# Design review: a nanobody against a guanylate cyclase domain-containing protein

The target is a guanylate cyclase domain-containing protein, and the sequence here may cover only one domain of it. The binding site runs from a helix through a short loop onto the edge of a β-sheet.

Target sequence: MNNEMNQTQSSADASATVAFIDLAGFSAIADVHGDASAIAVLEIFESMVREALRGYEPPIKWIGDEAMLSFRDPETAIQALGRLLQACRKEPRLPLTRAGLNHGPVIRRADDLFGSTVNIAARVAALASPGQLLATRPIAEAAAARGILVRDLGAVAVRSVAGEIPLYEIELAPSVDPAWIDPVCKMHAPYASYRRAPPRGPWFCSPGCEEAYRKSPQTYALPR

Starting nanobody: QVQLVESGGGSVQAGGSLRLSCAASGNISSILAMGWFRQAPGKEREGVAALFISGGSPYYADSVKGRFTVSLDNAKNTVYLQMNSLKPEDTALYYCAAVGKGGDVRAFDPSSYNYWGQGTQVTVSA

Computed backbone of the complex, before any changes:
Amino acid sequence: MNNEMNQTQSSADASATVAFIDLAGFSAIADVHGDASAIAVLEIFESMVREALRGYEPPIKWIGDEAMLSFRDPETAIQALGRLLQACRKEPRLPLTRAGLNHGPVIRRADDLFGSTVNIAARVAALASPGQLLATRPIAEAAAARGILVRDLGAVAVRSVAGEIPLYEIELAPSVDPAWIDPVCKMHAPYASYRRAPPRGPWFCSPGCEEAYRKSPQTYALPR
Amino acid sequence: QVQLVESGGGSVQAGGSLRLSCAASGNISSILAMGWFRQAPGKEREGVAALFISGGSPYYADSVKGRFTVSLDNAKNTVYLQMNSLKPEDTALYYCAAVGKGGDVRAFDPSSYNYWGQGTQVTVSA
């Protein structure tokens, strides 16, 4: 038997930084403004993801408005997502994004990725608020080393994982003031607006979002 | 509640080596990250190296990459800075600093750090 020809990959050779990113408020856009508007927003987002990922691996897959992305290491992920999030934050037609990242061993099969690293990334993304990017420690270390602001959120329980995982918020794009986020579609006011006192009630990007909110405030209320 | 004490500074000729130590005491379990900073006369304090205490790779300023190495001895609660191939421009007062858990971190931003040592002088002669 010839063990010198055993070139099968090991879990160490298959490490990746996995990211999940989606549009906060996407289903509300469909509900309030119609499917044509939601598709237009999605097409803008898909185009921005494609452009930011020029020179990187293309998205592994899309599940509705959520992209699953893979990078060879945390530093590469930070570079690409930094470009993406800064561009998205400047695009007035796009609601805020949410993202979650993890780095570790993966199993590659049929152009997809599998394993606990992938599952943890998805669960981390599910914890993100609109405009937030959450990550595990290897990504936070890479970001801090590049001079990016990293906020320690402490250890957090993650579904189906024993114990707690240290979790961090990484500021790849300018922060957003919650008083200036539309509670329906999750778009935000232009940054110039932040110089003014925020409105007494919720800020809305459009009359349609305001009408939807007034008809059913509980639909858009979130526990604090 | 966390005290940091540097040692190991001194004078050395260009091309030489020094090893700085930073011993941490007090509420050590509250530390998220530690770093080394330096301040030359007439200049602003600048970051040199940093690491997260729970592990991971240390990070270095471009001006010291390949010459300086950070290491952690958990048993002694001590962070070391090994400085090789020293140059006259490395002459500075070197500080150890730490940031507590729950804090905001930019690796080389002094305002991120809650705890500071007294500093130890490093002088590199031509």

Residues are numbered sequentially along each chain, not by an antibody scheme. All structures and changes in binding are computer predictions, not laboratory measurements.

In the starting design, CDR2 faces the helix: binder S54 hydrogen-bonds to target R137, while binder F52 and Y59 rest against target E141. CDR3 residues 102 to 107 follow the strand and loop, bonding through their backbone to target D152, V150 and A144. From CDR1, L32 leans on target D152. Each mutant is made from, and compared with, the best design so far, called the template.

## CDR2 at the helix, CDR3 at the loop

The mutant G55N ranks much worse than the template. Binder G55 only grazes target E141, and with asparagine there the nanobody has no reliable predicted placement. The amide may fit poorly beside the helix, though no contacts are available to confirm this.

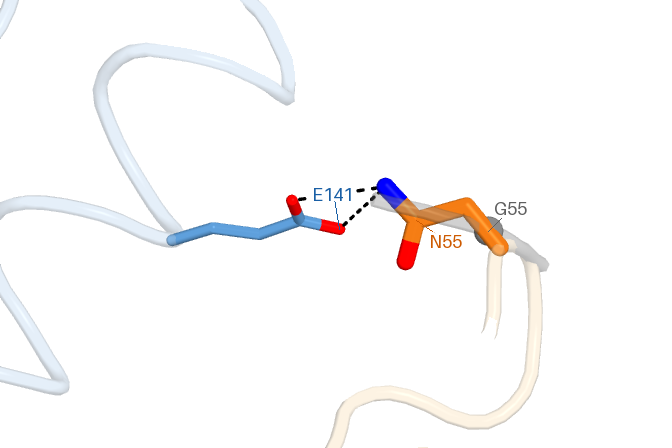
G55N beside target E141, with the old side chain in gray, the new one in orange and the target in blue. In every panel, a dashed line is a polar contact in that particular model; the text goes by what most predictions agree on, which may be fewer bonds.

F52I with F108I is predicted to be highly damaging. The ring of binder F52 lies against target E141, A144 and Y168, while binder F108 just brushes target A145. The mutant does not dock convincingly. A β-branched isoleucine may cover the helix less well than a flat ring, but the two mutations cannot be separated.

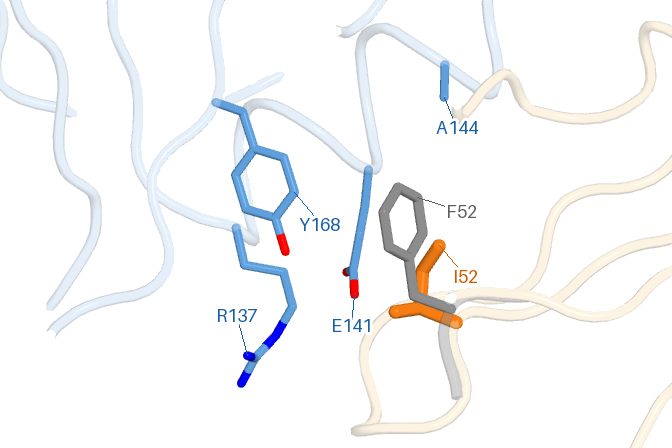
F52I laid onto the template's pose, with target R137, E141, A144 and Y168.

Combining S54K, G55Y and F108L gives a far worse ranking. The binding mode becomes uncertain. Lysine puts a positive charge where serine bonded to target R137, and tyrosine adds bulk near target E141, so repulsion and crowding are both plausible.

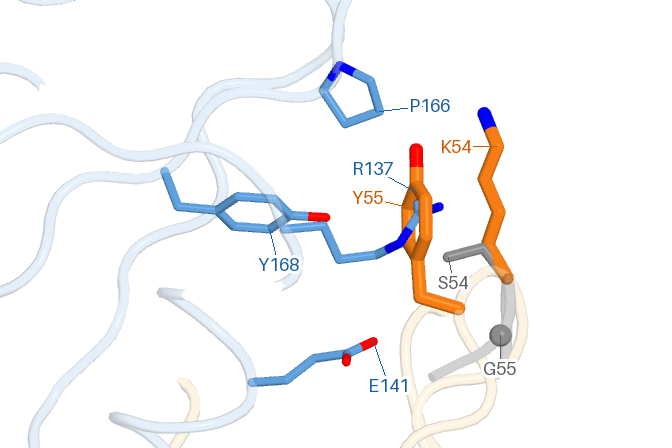
G55Y and S54K overlaid on the template's pose, near target R137, E141, P166 and Y168.

The mutant carrying I53V and R106P also ranks much worse. Binder I53 has no consistent target contact, but binder R106 bonds to the backbone of target G147 and lies along G147 and L149. Proline lacks that reach and constrains the main chain, which may be why no dependable complex emerges. An indirect effect of I53V remains possible.

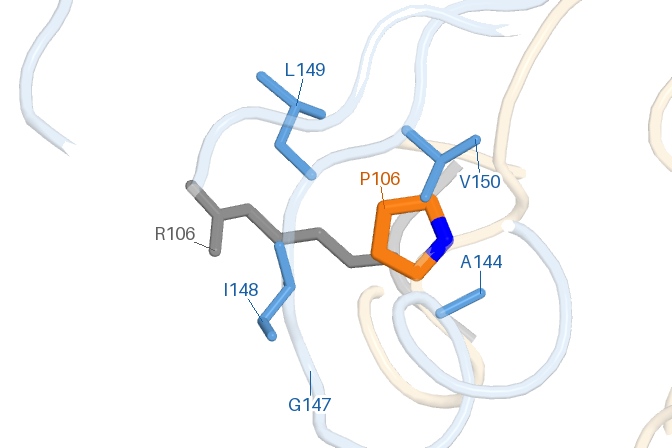
R106P placed on the template's pose, facing target A144 and G147 to V150.

Together, F52M, G55Y and V105F are predicted to be severely damaging. They remove the ring at binder position 52, add bulk at 55 and enlarge the residue whose backbone pairs with target V150. The resulting placement is too uncertain to show which matters most.

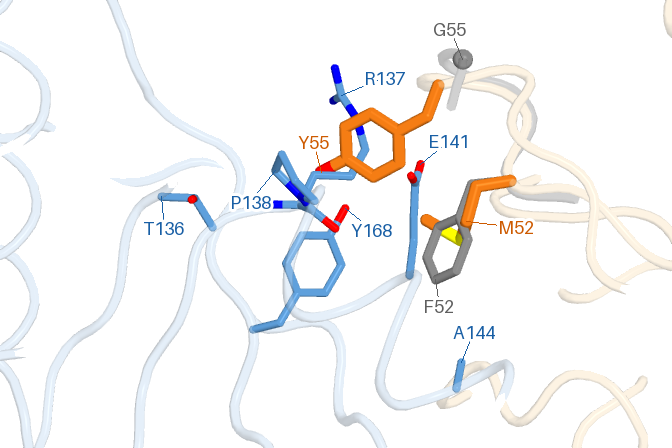
G55Y and F52M superimposed on the template's pose, with target residues including R137, E141, A144 and Y168.

S54E with D104S ranks better. Binder E54 forms a salt bridge with target R137, along with a backbone hydrogen bond, while binder S104 lies against target L149 and R151 just as the aspartate did. Nearby, binder F52 reaches target A140 and the backbone of binder G56 bonds to target E141, although binder Y59 slips off E141. The new charge pair is the likeliest reason for the gain, but it is not tested alone. Both mutations enter the template.

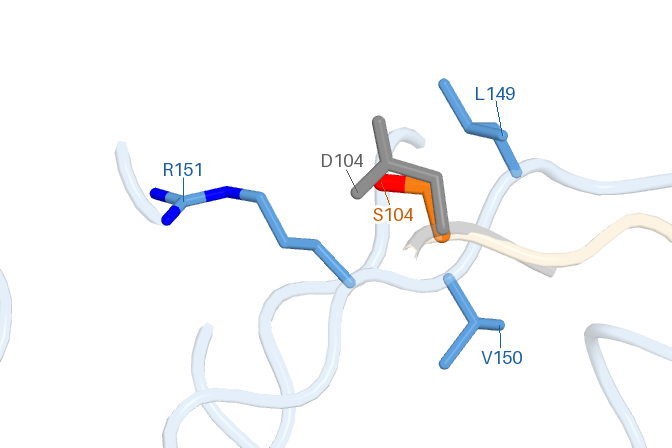
D104S alongside target L149, V150 and R151.

## The surroundings of target E141 and the strand edge

The mutant with L32H, G56Y and V105M ranks far worse than this template. Each position keeps its contact, with target D152, E141 and V150 respectively, and binder Y59 even returns to target E141 and bonds to its backbone. The contacts do not explain the drop.

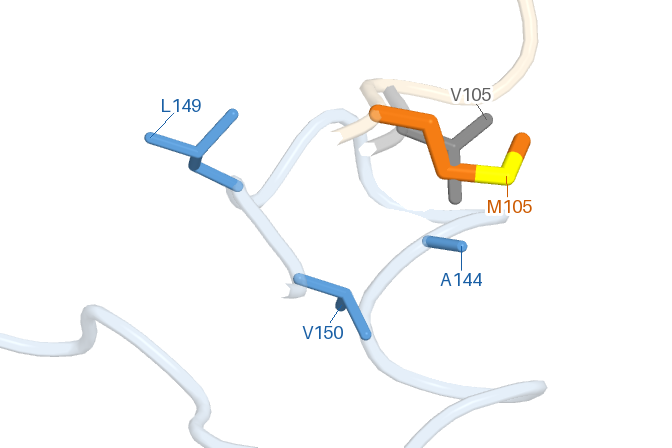
V105M near target A144, L149 and V150.

The combination of F52Y, G55M and V105I is predicted to be strongly damaging. In the template, binder F52 nestles among target A140, E141, A144 and Y168, and binder G55 skims the helix. An added hydroxyl or a long methionine could crowd this area, but the mutant has no trustworthy pose in which to check that, or to judge V105I.

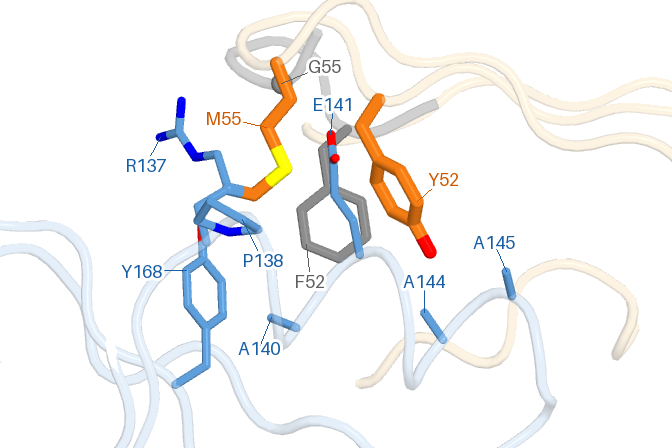
F52Y and G55M by the target helix, including R137, E141 and A144, and by target Y168.

G55S alone is predicted to be highly advantageous. Where glycine hardly met the target, binder S55 hydrogen-bonds to target E141. Binder S57 and Y59 now bond to E141 too, and Y59 settles against it again, while binder F52 gives up target A140, A144 and Y168. Since asparagine at 55 ranks much worse, albeit in the starting design, polarity alone seems insufficient: a short hydroxyl side chain probably has the size and geometry to meet the glutamate. S55 is carried forward.

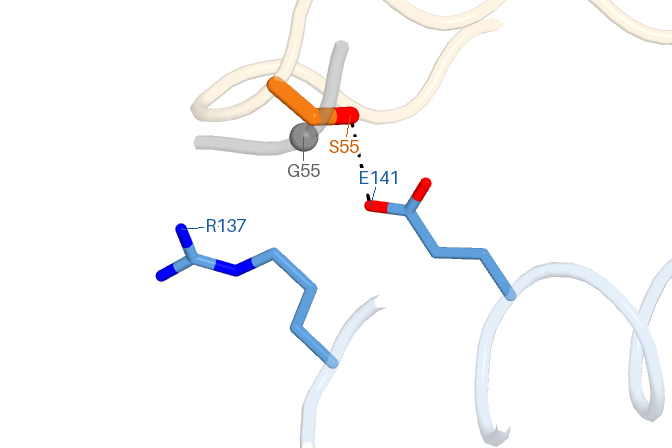
G55S with target R137 and E141.

Adding S57K, G103Y and F108L makes the design rank much worse. These mutations replace a serine bonded to target E141, put a large ring on the backbone that pairs with target D152, and shrink a side chain now resting on target A145. Any of them could account for the loss of a well-defined complex.

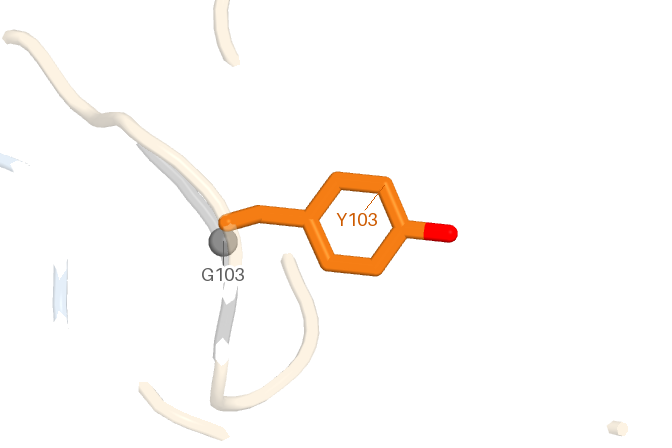
G103Y, with no target residue near enough to be drawn.

## CDR3 and its flanking contacts, from helix to strand

R106Q paired with A107I is predicted to be very damaging. Binder Q106 preserves the arginine's contacts with target G147 and L149, and binder I107 keeps its backbone bond to target A144 while also touching A145. Elsewhere, binder Y59 loses its hydrogen bond to target E141, and binder F108 leaves target A145. This suggests a shift along the helix, which cannot be assigned to either mutation.

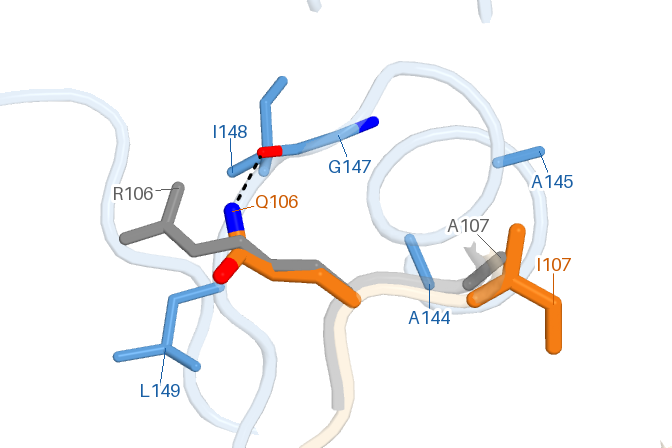
R106Q and A107I against target A144, A145 and G147 to L149.

The single mutation F52N ranks far worse. Binder F52 touches only target E141 in this template, yet with asparagine the nanobody cannot be placed reliably. The phenyl ring may support the shape of CDR2 or shield the hydrogen bonds around E141 from water, so a modest footprint need not mean a dispensable residue.

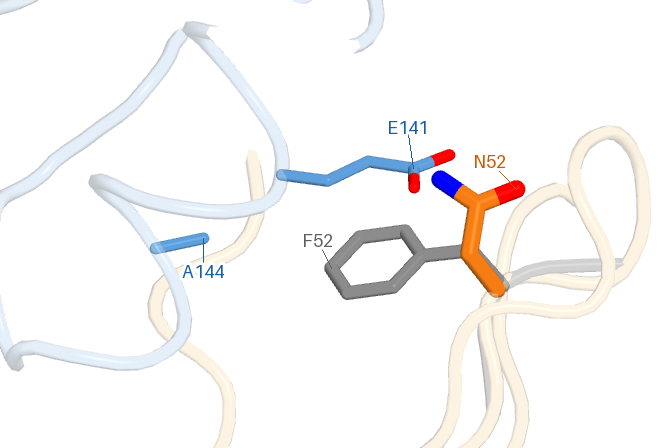
F52N laid over the template's pose, beside target E141 and A144.

The mutant combining G102A, S104T and A107D is predicted to be severely damaging. In the template, these positions meet target D152, L149 and A144 respectively, whereas the mutant finds no clear binding mode. A carboxylate against the nonpolar target A144 is a plausible cost, as is the loss of glycine's flexibility at binder position 102.

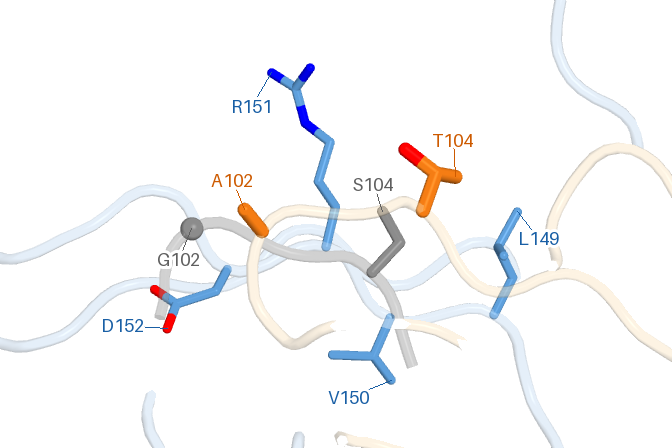
S104T and G102A along target L149 to D152.

L32R on its own ranks much worse. Binder L32 rests against target D152, so arginine might seem to offer a salt bridge, but no credible complex is predicted. The position may suit a compact nonpolar side chain better than a long charged one.

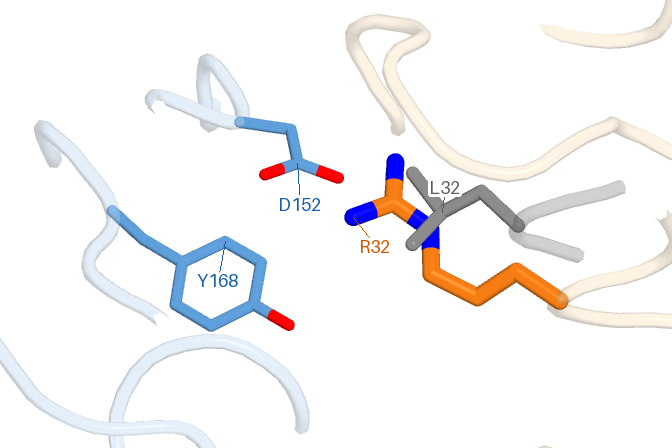
L32R near target D152 and Y168.

Introducing L32K, F52K and R106H is predicted to be highly damaging. Lysines replace the hydrophobic residues lying on target D152 and E141, and histidine shortens the side chain reaching target G147 and L149. Docking becomes unreliable, as with the single mutants at 32 and 52, so little can be inferred about R106H.

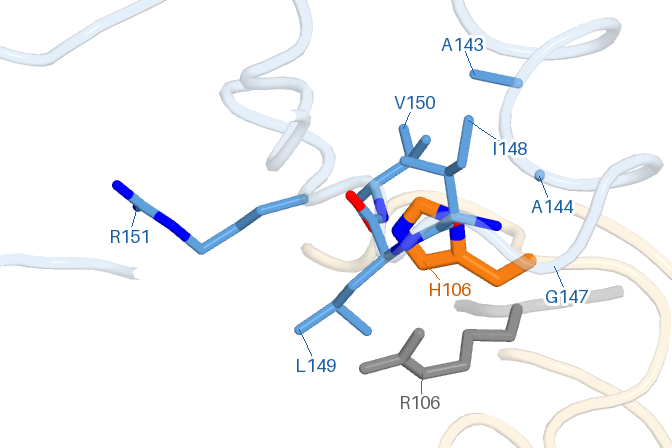
R106H overlaid on the template's pose, with target residues including A144, G147 and L149.

With G103N, S104I and F108W, the design ranks far worse. Binder N103 retains the backbone pairing with target D152, binder I104 touches target R151 as well as L149, and binder W108 bonds to the backbone of target A145. Binder F52 and E54 also gain packing on the helix. However, binder L32 leaves target D152, binder Y59 loses its bond to target E141, and binder A107 no longer packs against target A144. The larger residues may gain their contacts at the expense of more useful ones.

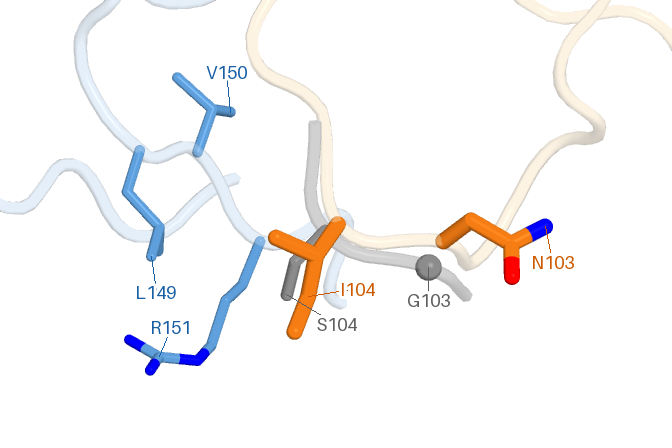
S104I and G103N, with target L149, V150 and R151.

The mutant with G103S, V105I and A107L ranks better. The backbone bonds to target D152, V150 and A144 all persist, and binder L107 covers target A145 as well as A144, while binder F108 loses its contact with A145. Fuller nonpolar cover of these alanines may help, although isoleucine at 107 makes the same contacts in a poorly ranked mutant. Unlike that mutant, this one keeps binder R106 and the bond from binder Y59 to target E141. No single mutation can be credited, and all three are kept.

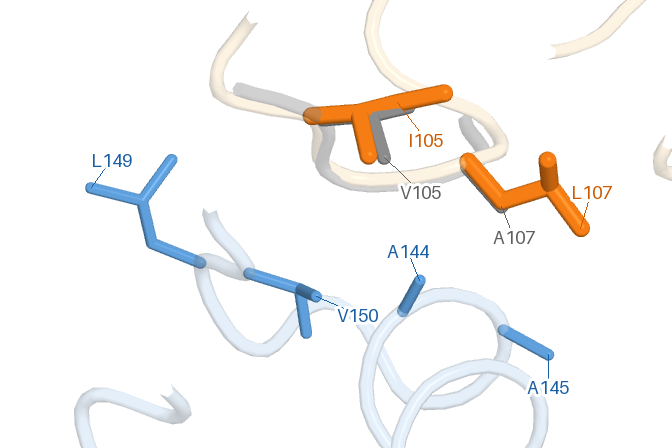
V105I and A107L with target A144, A145, L149 and V150.

## The whole interface

The best design carries S54E, G55S, G103S, D104S, V105I and A107L. It ranks far better than the starting nanobody, and its interface is predicted with confidence.

Final nanobody: QVQLVESGGGSVQAGGSLRLSCAASGNISSILAMGWFRQAPGKEREGVAALFIESGSPYYADSVKGRFTVSLDNAKNTVYLQMNSLKPEDTALYYCAAVGKGSSIRLFDPSSYNYWGQGTQVTVSA

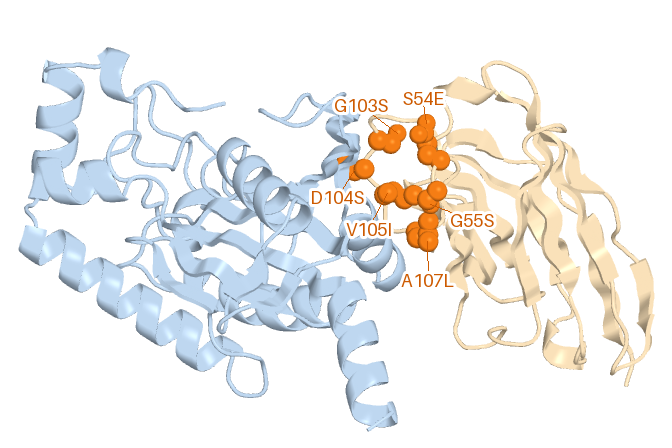
The final complex, with the target in pale blue, the binder in pale orange and side chains that differ from the start as orange spheres.

At the helix, the predictions favor a CDR2 that complements the target's charged residues. The clearest preference is for serine at binder position 55, which joins binder Y59 in hydrogen-bonding to target E141. Glutamate at binder position 54 pairs with target R137, though its benefit is seen only together with D104S. Binder F52 and L32 are worth keeping as hydrophobic supports, since F52N and L32R are each predicted to be highly damaging alone.

Along the loop and strand, the predictions favor a CDR3 whose backbone at 102, 103, 105 and 107 stays bonded to target D152, V150 and A144. The preferred binder has small residues at 102 to 104, aliphatic ones at 105 and 107, and arginine at 106 across target G147 and L149.

The predictions disfavor asparagine at binder position 55. On weaker evidence from combined mutations, they also disfavor bulky residues at 55 and 56, lysine in CDR2, aromatic rings at 103 and 105, proline at 106, aspartate at 107 and replacement of F108. Retaining the CDR3 backbone bonds is not sufficient, as several mutants do so and still rank much worse.